# Designing a nanobody against a TetR family regulator

The target is a TetR family transcriptional regulator from Actinomycetes, possibly just one domain of it.

Target sequence: MTATPPRRHDPDRRDRLVDVTVDVIAEHGLAGLTARRIATAADVPLGSVTYHFAGLDDLVRAAFTRHAERMAEVFRAHFAGVTDRASMLDAATDFVLQGHGASNREWAIAYELYLAAMRDPALRQITEAWMRSSRDTLQRVLEPELARALDGVMEGLTMHATLTTAPPTREETRTVLARVLDVQP

Starting nanobody, numbered sequentially: QVQLQESGGGLVQPGGSLTLSCAASGYTFNGDIMGWFRQAPGKENEGVAAIVTDDGSATYADSVKGRFTISRDNAKDTVYLRMNSLKPEDTAIYYCASYDEEDPVLDMTIYWGQGTQVTVSS

The two are predicted to dock like this:
């Protein structure tokens, strides 16, 4: 902060480092997030990574915040057209199915955040904001208790599907969600 | 077990030179980064220079480029900061630091020296 860097270059530098950190977490996990990998991915000298941040935990917090906000935006957009329980069933089923697969980058990053947030209250604020956002989205159509139930079941189904080599079919997924919503599959 | 000891600080006139030393005890691993940070009165800590211990590559803050040189002597487990063309704004406590660039960011341990005072005044 005592240096006087060129003003026209500074706003983009932090933003790029945050995006790079998200990418490194996606590829290597939080356990593989190292100064060397950040520097390589950002195409900056290795020693400069710590120079640009008062603490690398700030960078991690910014990366998780950005990712959670992006996921919340995708969630809101996906459910924007839902008007009743039948269209909710369709949308929820589609949402769970698009989260399937061993290469689901977005959920892998989210699970890294979940584990970190269990031990770090500052990161927990991020997960709490995300949970509030997803429930608020569903509550446009559903009563609060049902929105909470559906949110939890969708997440559980998605998590199970990322952990198996034989994910459930669309029909199996739809059947579970229909029971939560008390509607016909 | 890594311990760092700085030396070489002192009082110097503007335009003068100093060389700081940082002696490491306890074996440092290949791939570690050693660097110099400084804190001026009333200011935040800032990075000055860093060197990758296994290949000798160095990085510098813009404020010191062309004036400061970081180097490593593997035989002595010592890192040096040669400071030329010193200015009053270089006045600070200088700290040596070491960390492993392969440590996970959230579990990284940074080892710090005790600091050595550099004062540049006429």
């Amino acid at each position: 902060m005592t240096a006087t860097p060129p003003r026209r270059h500074d706003p983009d530098r932090r933003d790029r480092l945050v995006d790079v950190t998200v990418d490194v977490i996606a590829e290597h996990g939080l356990a593989g997030l190292t100064a060397r990998r950040i520097a390589t991915a950002a195409d900056v000298p290795l020693g400069s990574v710590t120079y640009h941040f008062a603490g690398l935990d700030d960078l991690v917090r910014a990366a998780f915040t950005r990712h959670a906000e992006r996921m919340a935006e995708v969630f809101r957009a996906h459910f924007a057209g839902v008007t009743d329980r039948a269209s909710m069933l369709d949308a929820a089923t589609d949402f769970v199915l698009q989260g399937h697969g061993a290469s689901n980058r977005e959920w892998a990053i989210a699970y890294e955040l979940y584990l970190a947030a269990m031990r770090d209250p500052a990161l927990r604020q991020i997960t709490e904001a995300w949970m509030r956002s997803s429930r608020d989205t569903l509550q446009r159509v559903l009563e609060p208790e049902l929105a909470r139930a559906l949110d939890g079941v969708m997440e559980g189904l998605t998590m199970h599907a990322t952990l198996t080599t034989a994910p459930p079919t669309r029909e199996e997924t739809r059947t579970v969600l229909a029971r939560v919503l008390d509607v016909q599959p | 077990q890594v311990q760092l000891q700085e030396s070489g600080g002192g009082l110097v006139q503007p335009g003068g030179s100093l060389t700081l030393s940082c002696a490491a005890s306890g074996y440092t691993f290949n791939g570690d980064i050693m660097g110099w940070f400084r804190q001026a009165p009333g200011k935040e800590n800032e990075g000055v220079a860093a060197i990758v211990t296994d290949d000798g590559s160095a990085t510098y803050a813009d404020s010191v480029k062309g004036r400061f040189t970081i180097s490593r002597d593997n035989a002595k487990d010592t890192v040096y900061l040669r400071m030329n063309s010193l200015k009053p704004e270089d006045t600070a406590i200088y700290y040596c630091a070491s960390y492993d660039e392969e440590d996970p960011v959230l579990d990284m341990t940074i080892y710090w020296g005790q600091g050595t005072q550099v004062t540049v005044s006429s």

All structures and outcomes here are computed rather than measured, and real binding may differ.

## 1. How does a candidate with A50Y in CDR2 and D103Y and L106V in CDR3 fare?

Prediction: It is disfavored by the calculation, which finds no reliable binding pose. In the starting design, binder A50 grazes target G47, D103 grazes target L33 and T34, and L106 rests on target L30, D57 and V60. The tyrosines add bulk and valine shortens the reach, but their effects cannot be separated.

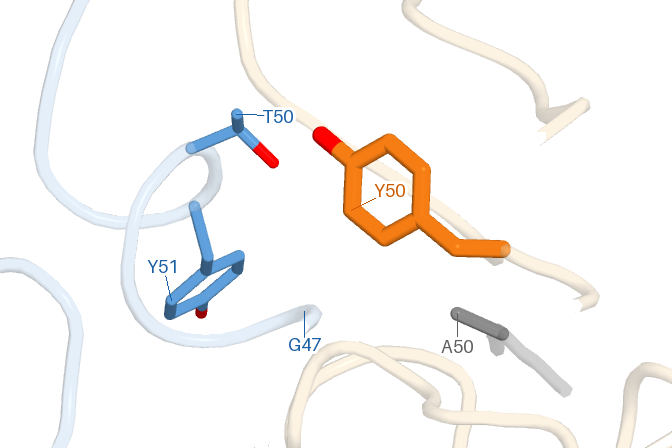
A50Y near target G47, T50 and Y51, with the old side chain gray, the new one orange and target residues blue. Here and below, any dashes link polar atoms that lie close in one sampled model; the discussion ignores those that don't recur across predictions.

## 2. What does P104R in CDR3 do?

Prediction: The effect is negative, and the model cannot place the binder with confidence. Binder P104 lies against target A31. A long, charged arginine may suit that small nonpolar surface poorly, and losing proline may loosen the loop.

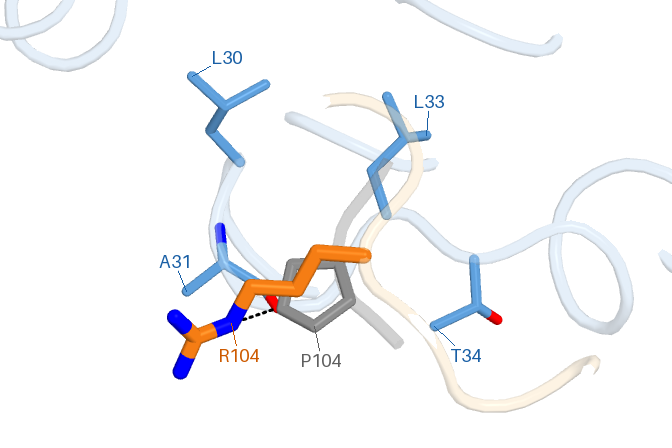
P104R with target L30, A31, L33 and T34.

## 3. What happens with P104K and V105A in CDR3?

Prediction: By the model, this candidate is less likely to bind, and its pose is uncertain. Binder V105 makes a backbone hydrogen bond with target L33 and nestles against L33, T34 and L56. Alanine offers less nonpolar surface there, while lysine replaces the proline beside target A31. Either edit could be responsible.

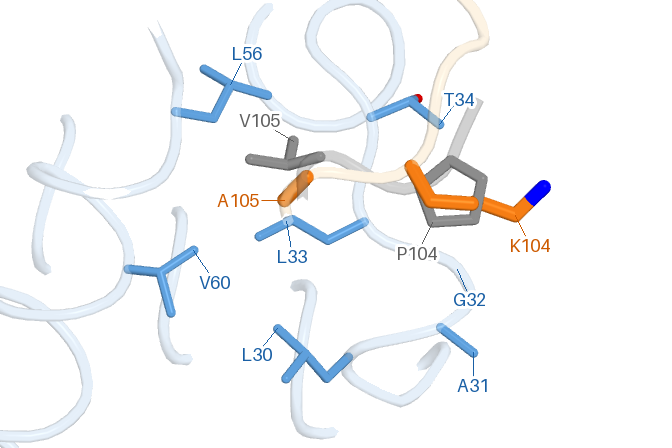
V105A and P104K with target A31, L33, T34 and L56.

## 4. How do T59R in CDR2 and V105A in CDR3 perform together?

Prediction: The calculation disfavors the pair and yields no dependable pose. Binder T59 sits against target G47 and S48, where arginine may be too large. The alanine could also be responsible, so the starting design stays in place.

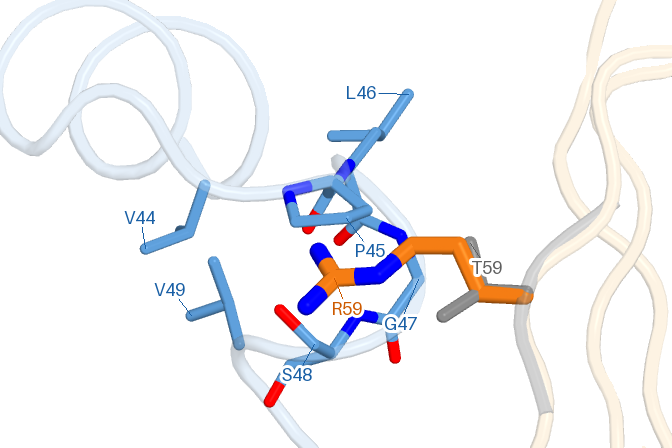
T59R near target P45, G47 and S48, with the variant laid onto the earlier design's pose.

## 5. What is the effect of E101P in CDR3?

Prediction: It is strongly positive, and this candidate becomes the best design so far. Binder E101 forms a salt bridge with target R36 and packs against R36 and L46. Proline gives up the side-chain contact with R36 but retains L46 and the backbone hydrogen bonding with target A35 and R36. Its ring plausibly holds the loop in a shape suited to that pairing, while binder E102 still supplies a salt bridge.

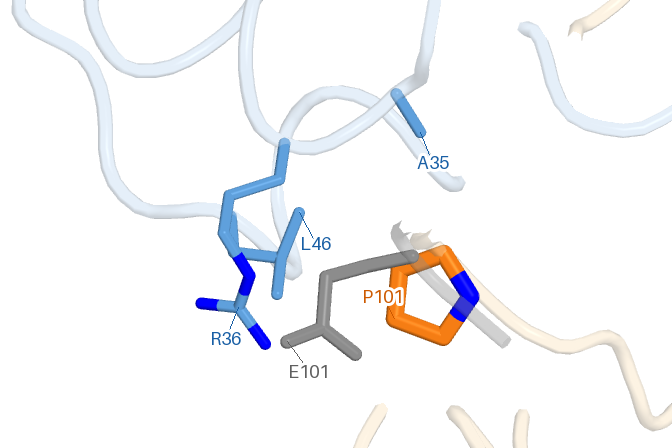
E101P with target A35, R36 and L46.

## 6. How does the design respond to P101L and E102D in CDR3?

Prediction: It is less likely to bind, by the model, so P101 and E102 stay. Binder L101 adds packing on target R36 and T50 but loses the backbone bond with A35. Binder D102 preserves the salt bridge to R36, and I33 shifts from target L46 to F53. Backbone geometry may matter more here than added packing, though the shorter acid could also contribute.

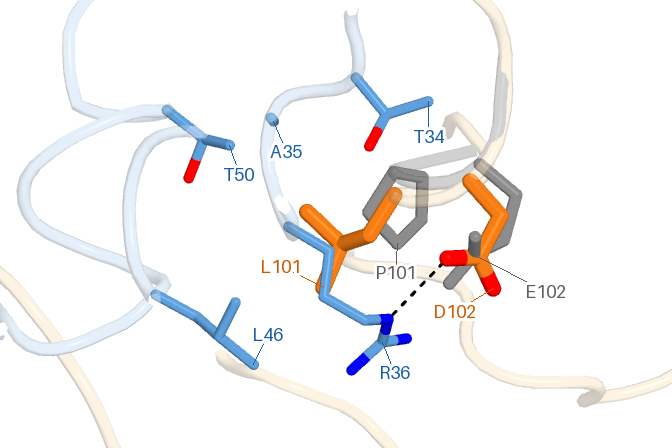
P101L and E102D with target A35, R36, L46 and T50.

## 7. What does V105R in CDR3 do?

Prediction: The calculation strongly disfavors it, and no convincing pose remains. In the best design so far, binder V105 sits among target L33, T34, L56 and V60. Burying a large, charged side chain in this mostly hydrophobic patch is probably costly.

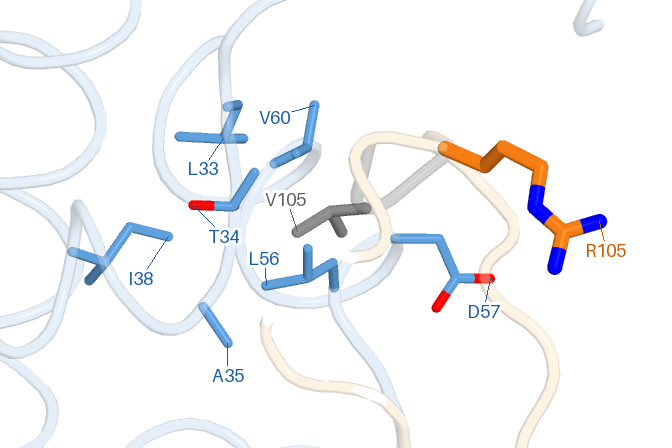
V105R with target L33, T34, L56 and V60.

## 8. What comes of T59V in CDR2 with Y99H and V105I in CDR3?

Prediction: The effect is about neutral, and the edits are not kept. Binder V59 stays on target G47 but trades P45 for S48 and Y51. Binder Y99 packs on target A35 and F53 and hydrogen-bonds to T50, whereas histidine only brushes T50 and L56. Binder I105 keeps valine's contacts except target V60. Gains and losses may cancel, or each may be small.

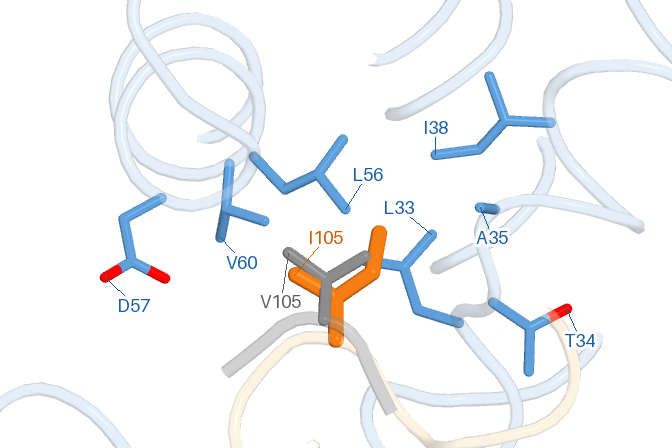
V105I with target L33, T34, L56 and V60.

## 9. How do P104S and V105G in CDR3 fare?

Prediction: The model makes this candidate much less likely to bind. Binder S104 swaps packing on target A31 for a hydrogen bond to its backbone. Binder G105 keeps the backbone bond with target L33 but loses the packing on L33, T34, L56 and V60. Hydrogen bonds apparently cannot make up for an emptied hydrophobic patch and a more flexible loop.

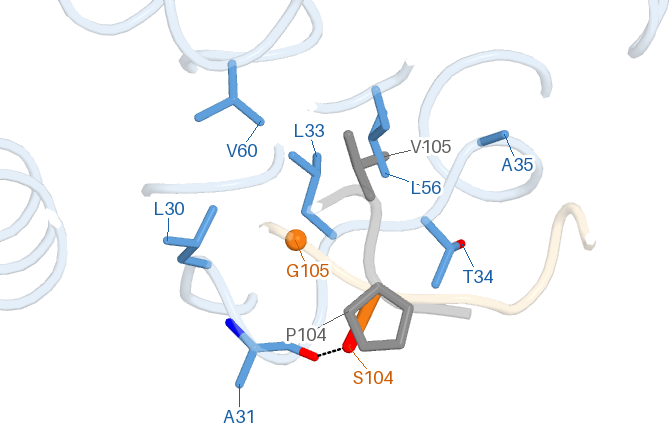
V105G and P104S with target A31, L33, T34, L56 and V60.

## 10. What follows from Y99W, P104T and I110A in CDR3?

Prediction: The effect is strongly negative. Binder W99 touches target T50 without tyrosine's hydrogen bond and leaves A35 and F53, while A110 also loses F53. Binder T104 hydrogen-bonds to the backbone of target A31 and packs on A31 and G32. Nearby, binder V105 trades target T34 for L30, and L106 trades V60 for A31. The loop seems to sit differently, though no single edit can be blamed.

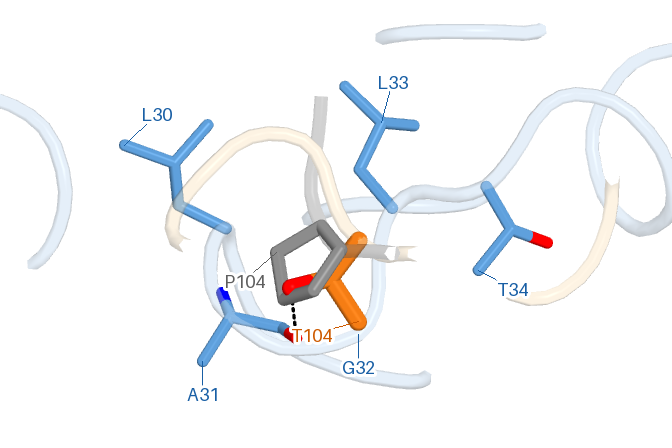
P104T with target A31, G32 and L33.

## 11. How do I33V in CDR1 and V105I in CDR3 perform?

Prediction: The calculation favors the pair, making this the best design so far. Binder V33 still rests on target L46, I105 keeps all of valine's contacts, and P101 gains packing on target R36. Isoleucine may fill the hydrophobic patch more snugly, but the contacts change little and neither edit is tested alone.

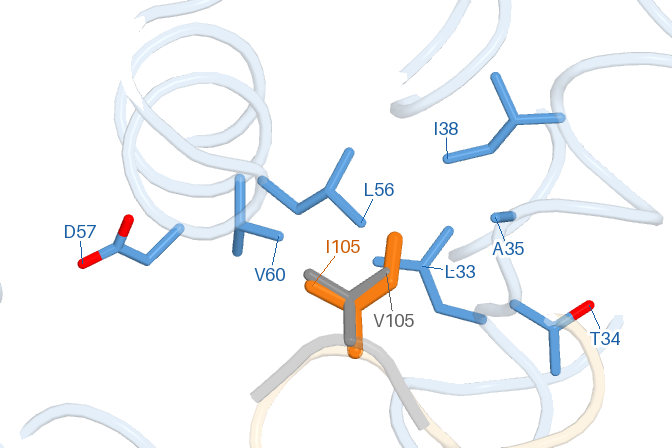
V105I with target L33, T34, I38, L56 and V60.

## 12. What happens with V52I in CDR2 and Y99N in CDR3?

Prediction: Binding becomes less likely, by the model, and both edits are dropped. Binder I52 meets target L46 as valine does. At binder position 99, asparagine touches target F53 instead of packing on A35 and T50 and hydrogen-bonding to T50. The cost could come from a small polar group there or from extra bulk beside L46.

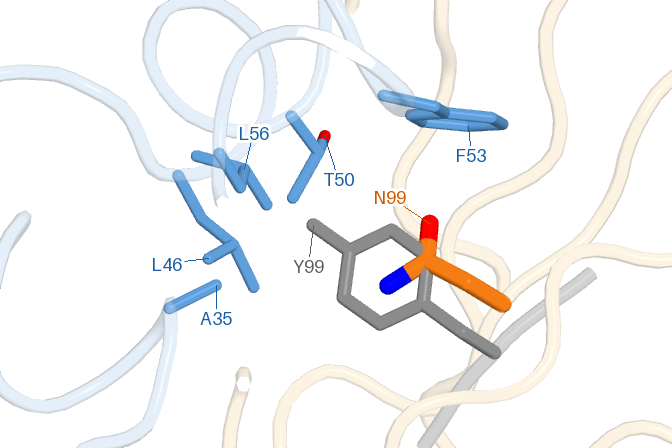
Y99N with target A35, T50 and F53.

## 13. What is the effect of L106I in CDR3?

Prediction: The calculation is largely indifferent, so leucine stays. Binder L106 lies against target L30 and V60, while isoleucine reaches only L30. A similar hydrophobic side chain seems adequate without the V60 contact.

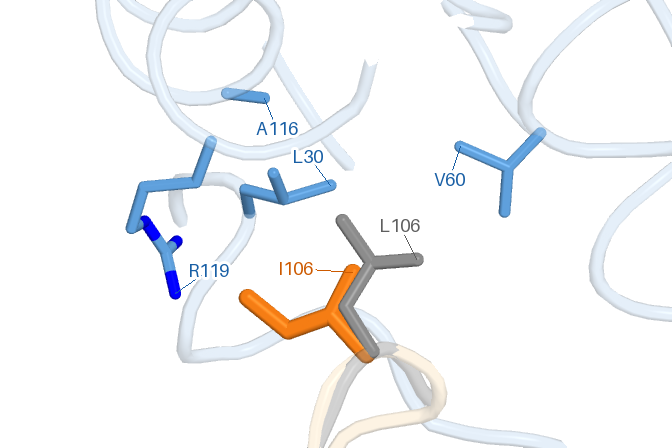
L106I with target L30 and V60.

## 14. How does T59R in CDR2 fare with E102L and P104S in CDR3?

Prediction: The candidate is heavily disfavored by the calculation, with no trustworthy pose. Binder T59, now against target P45 and Y51, becomes bulky and charged. Leucine cannot form binder E102's salt bridge with target R36, and serine removes the proline beside target A31. Any of these could contribute.

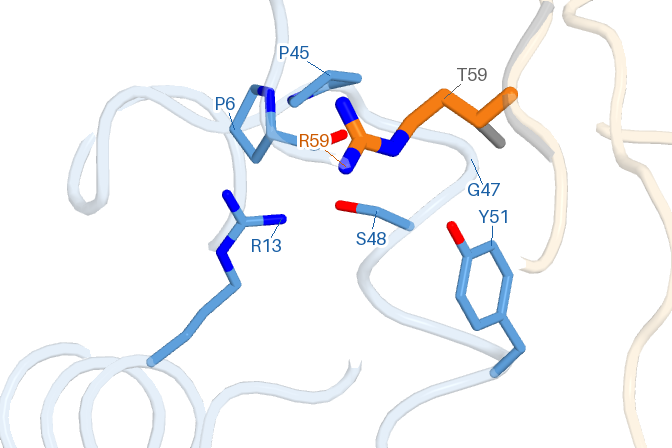
T59R near target P45, G47 and Y51, with the variant laid onto the earlier design's pose.

## 15. What do V33L in CDR1, T59I in CDR2 and P104Y in CDR3 do?

Prediction: Their combined effect is strongly negative, leaving the binder's placement uncertain. Each enlarges a side chain already in contact: binder V33 with target L46, T59 with target P45 and Y51, and P104 with target A31. Crowding is plausible, as is the loss of proline's rigidity.

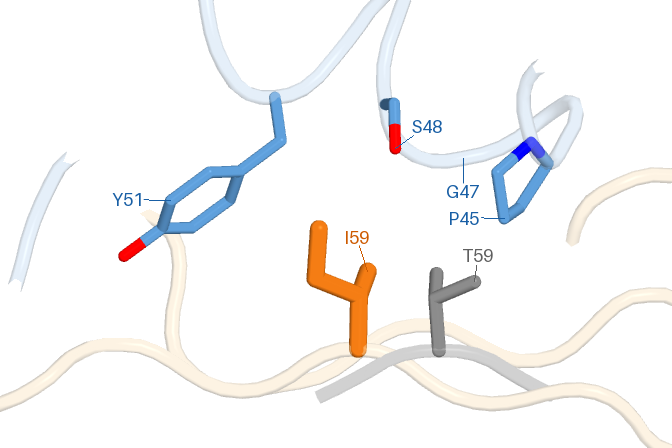
T59I with target P45, G47, S48 and Y51.

## 16. How does the design respond to Y99V in CDR3?

Prediction: It is about as likely to bind, by the model, and tyrosine is retained. Binder V99 gives up target A35 and T50, including the hydrogen bond, and meets F53 instead. Binder V33 and A97 also gain F53, and A61 gains target Y51. This repacking may compensate, suggesting that tyrosine's hydrogen bond is dispensable.

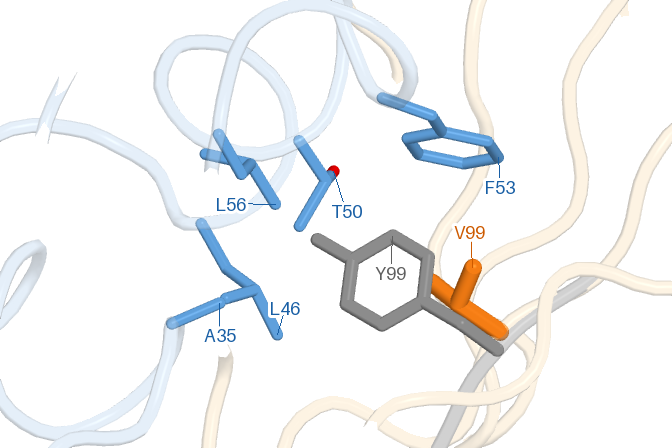
Y99V with target A35, T50 and F53.

## 17. What comes of S57E in CDR2 with D103E and I110T in CDR3?

Prediction: The effect is positive, and the edits are carried forward. Binder E57 reaches target P45, where serine has no lasting contact. Binder E103 only skims target L33 and T34, like aspartate, and position 110 has no stable contact before or after. Binder P101 loses its packing on target R36. The new P45 contact may help, but the edits share the credit.

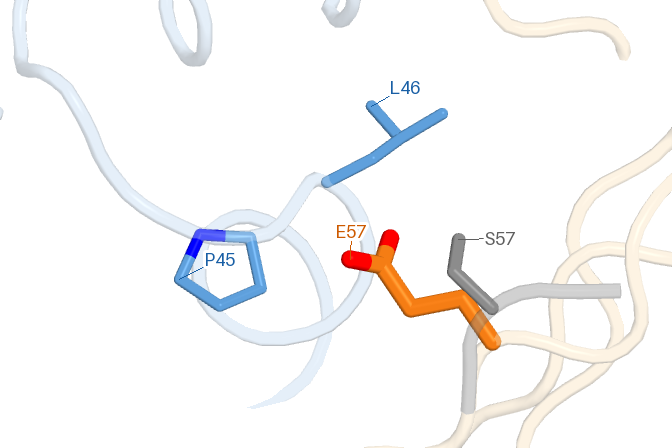
S57E with target P45 and L46.

## What this target wants from a binder

The best design overall carries I33V, S57E, E101P, D103E, V105I and I110T. The calculation favors it strongly over the start and models its interface with confidence.

Final sequence: QVQLQESGGGLVQPGGSLTLSCAASGYTFNGDVMGWFRQAPGKENEGVAAIVTDDGEATYADSVKGRFTISRDNAKDTVYLRMNSLKPEDTAIYYCASYDPEEPILDMTTYWGQGTQVTVSS

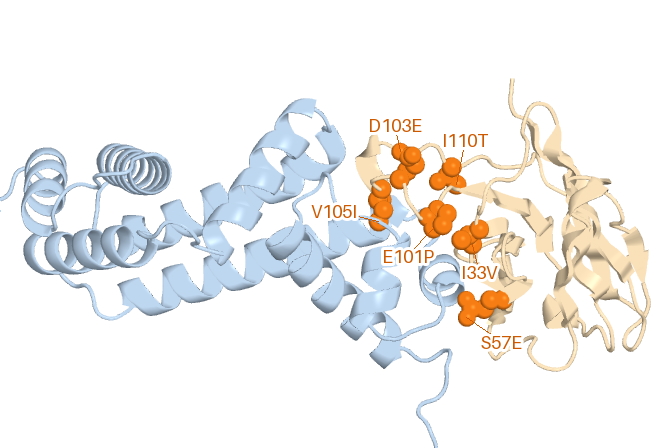
The final complex, with the target pale blue, the binder pale orange and side chains that differ from the start as orange spheres.

The predictions favor a CDR3 that pairs its backbone with target L33, A35 and R36. Proline at binder position 101 gives the clearest gain, alongside an acid at 102 for target R36 and proline at 104 against target A31. Binder position 105 suits isoleucine or valine against target L33, T34, L56 and V60. Leucine or isoleucine at 106 covers target L30, and binder M108 adds packing on target L56.

Outside CDR3, the favored design places valines at binder positions 33 and 52 on target L46, E57 on target P45, and a compact T59 against target P45, G47 and Y51. Its framework also hydrogen-bonds to target Y51. Binder position 99 accepts tyrosine or valine.

The predictions argue most directly against arginine at binder positions 104 and 105. Replacing P104 in other ways, shrinking 105 to alanine or glycine, and putting arginine at 59 also look unfavorable, though these are tested only alongside other edits.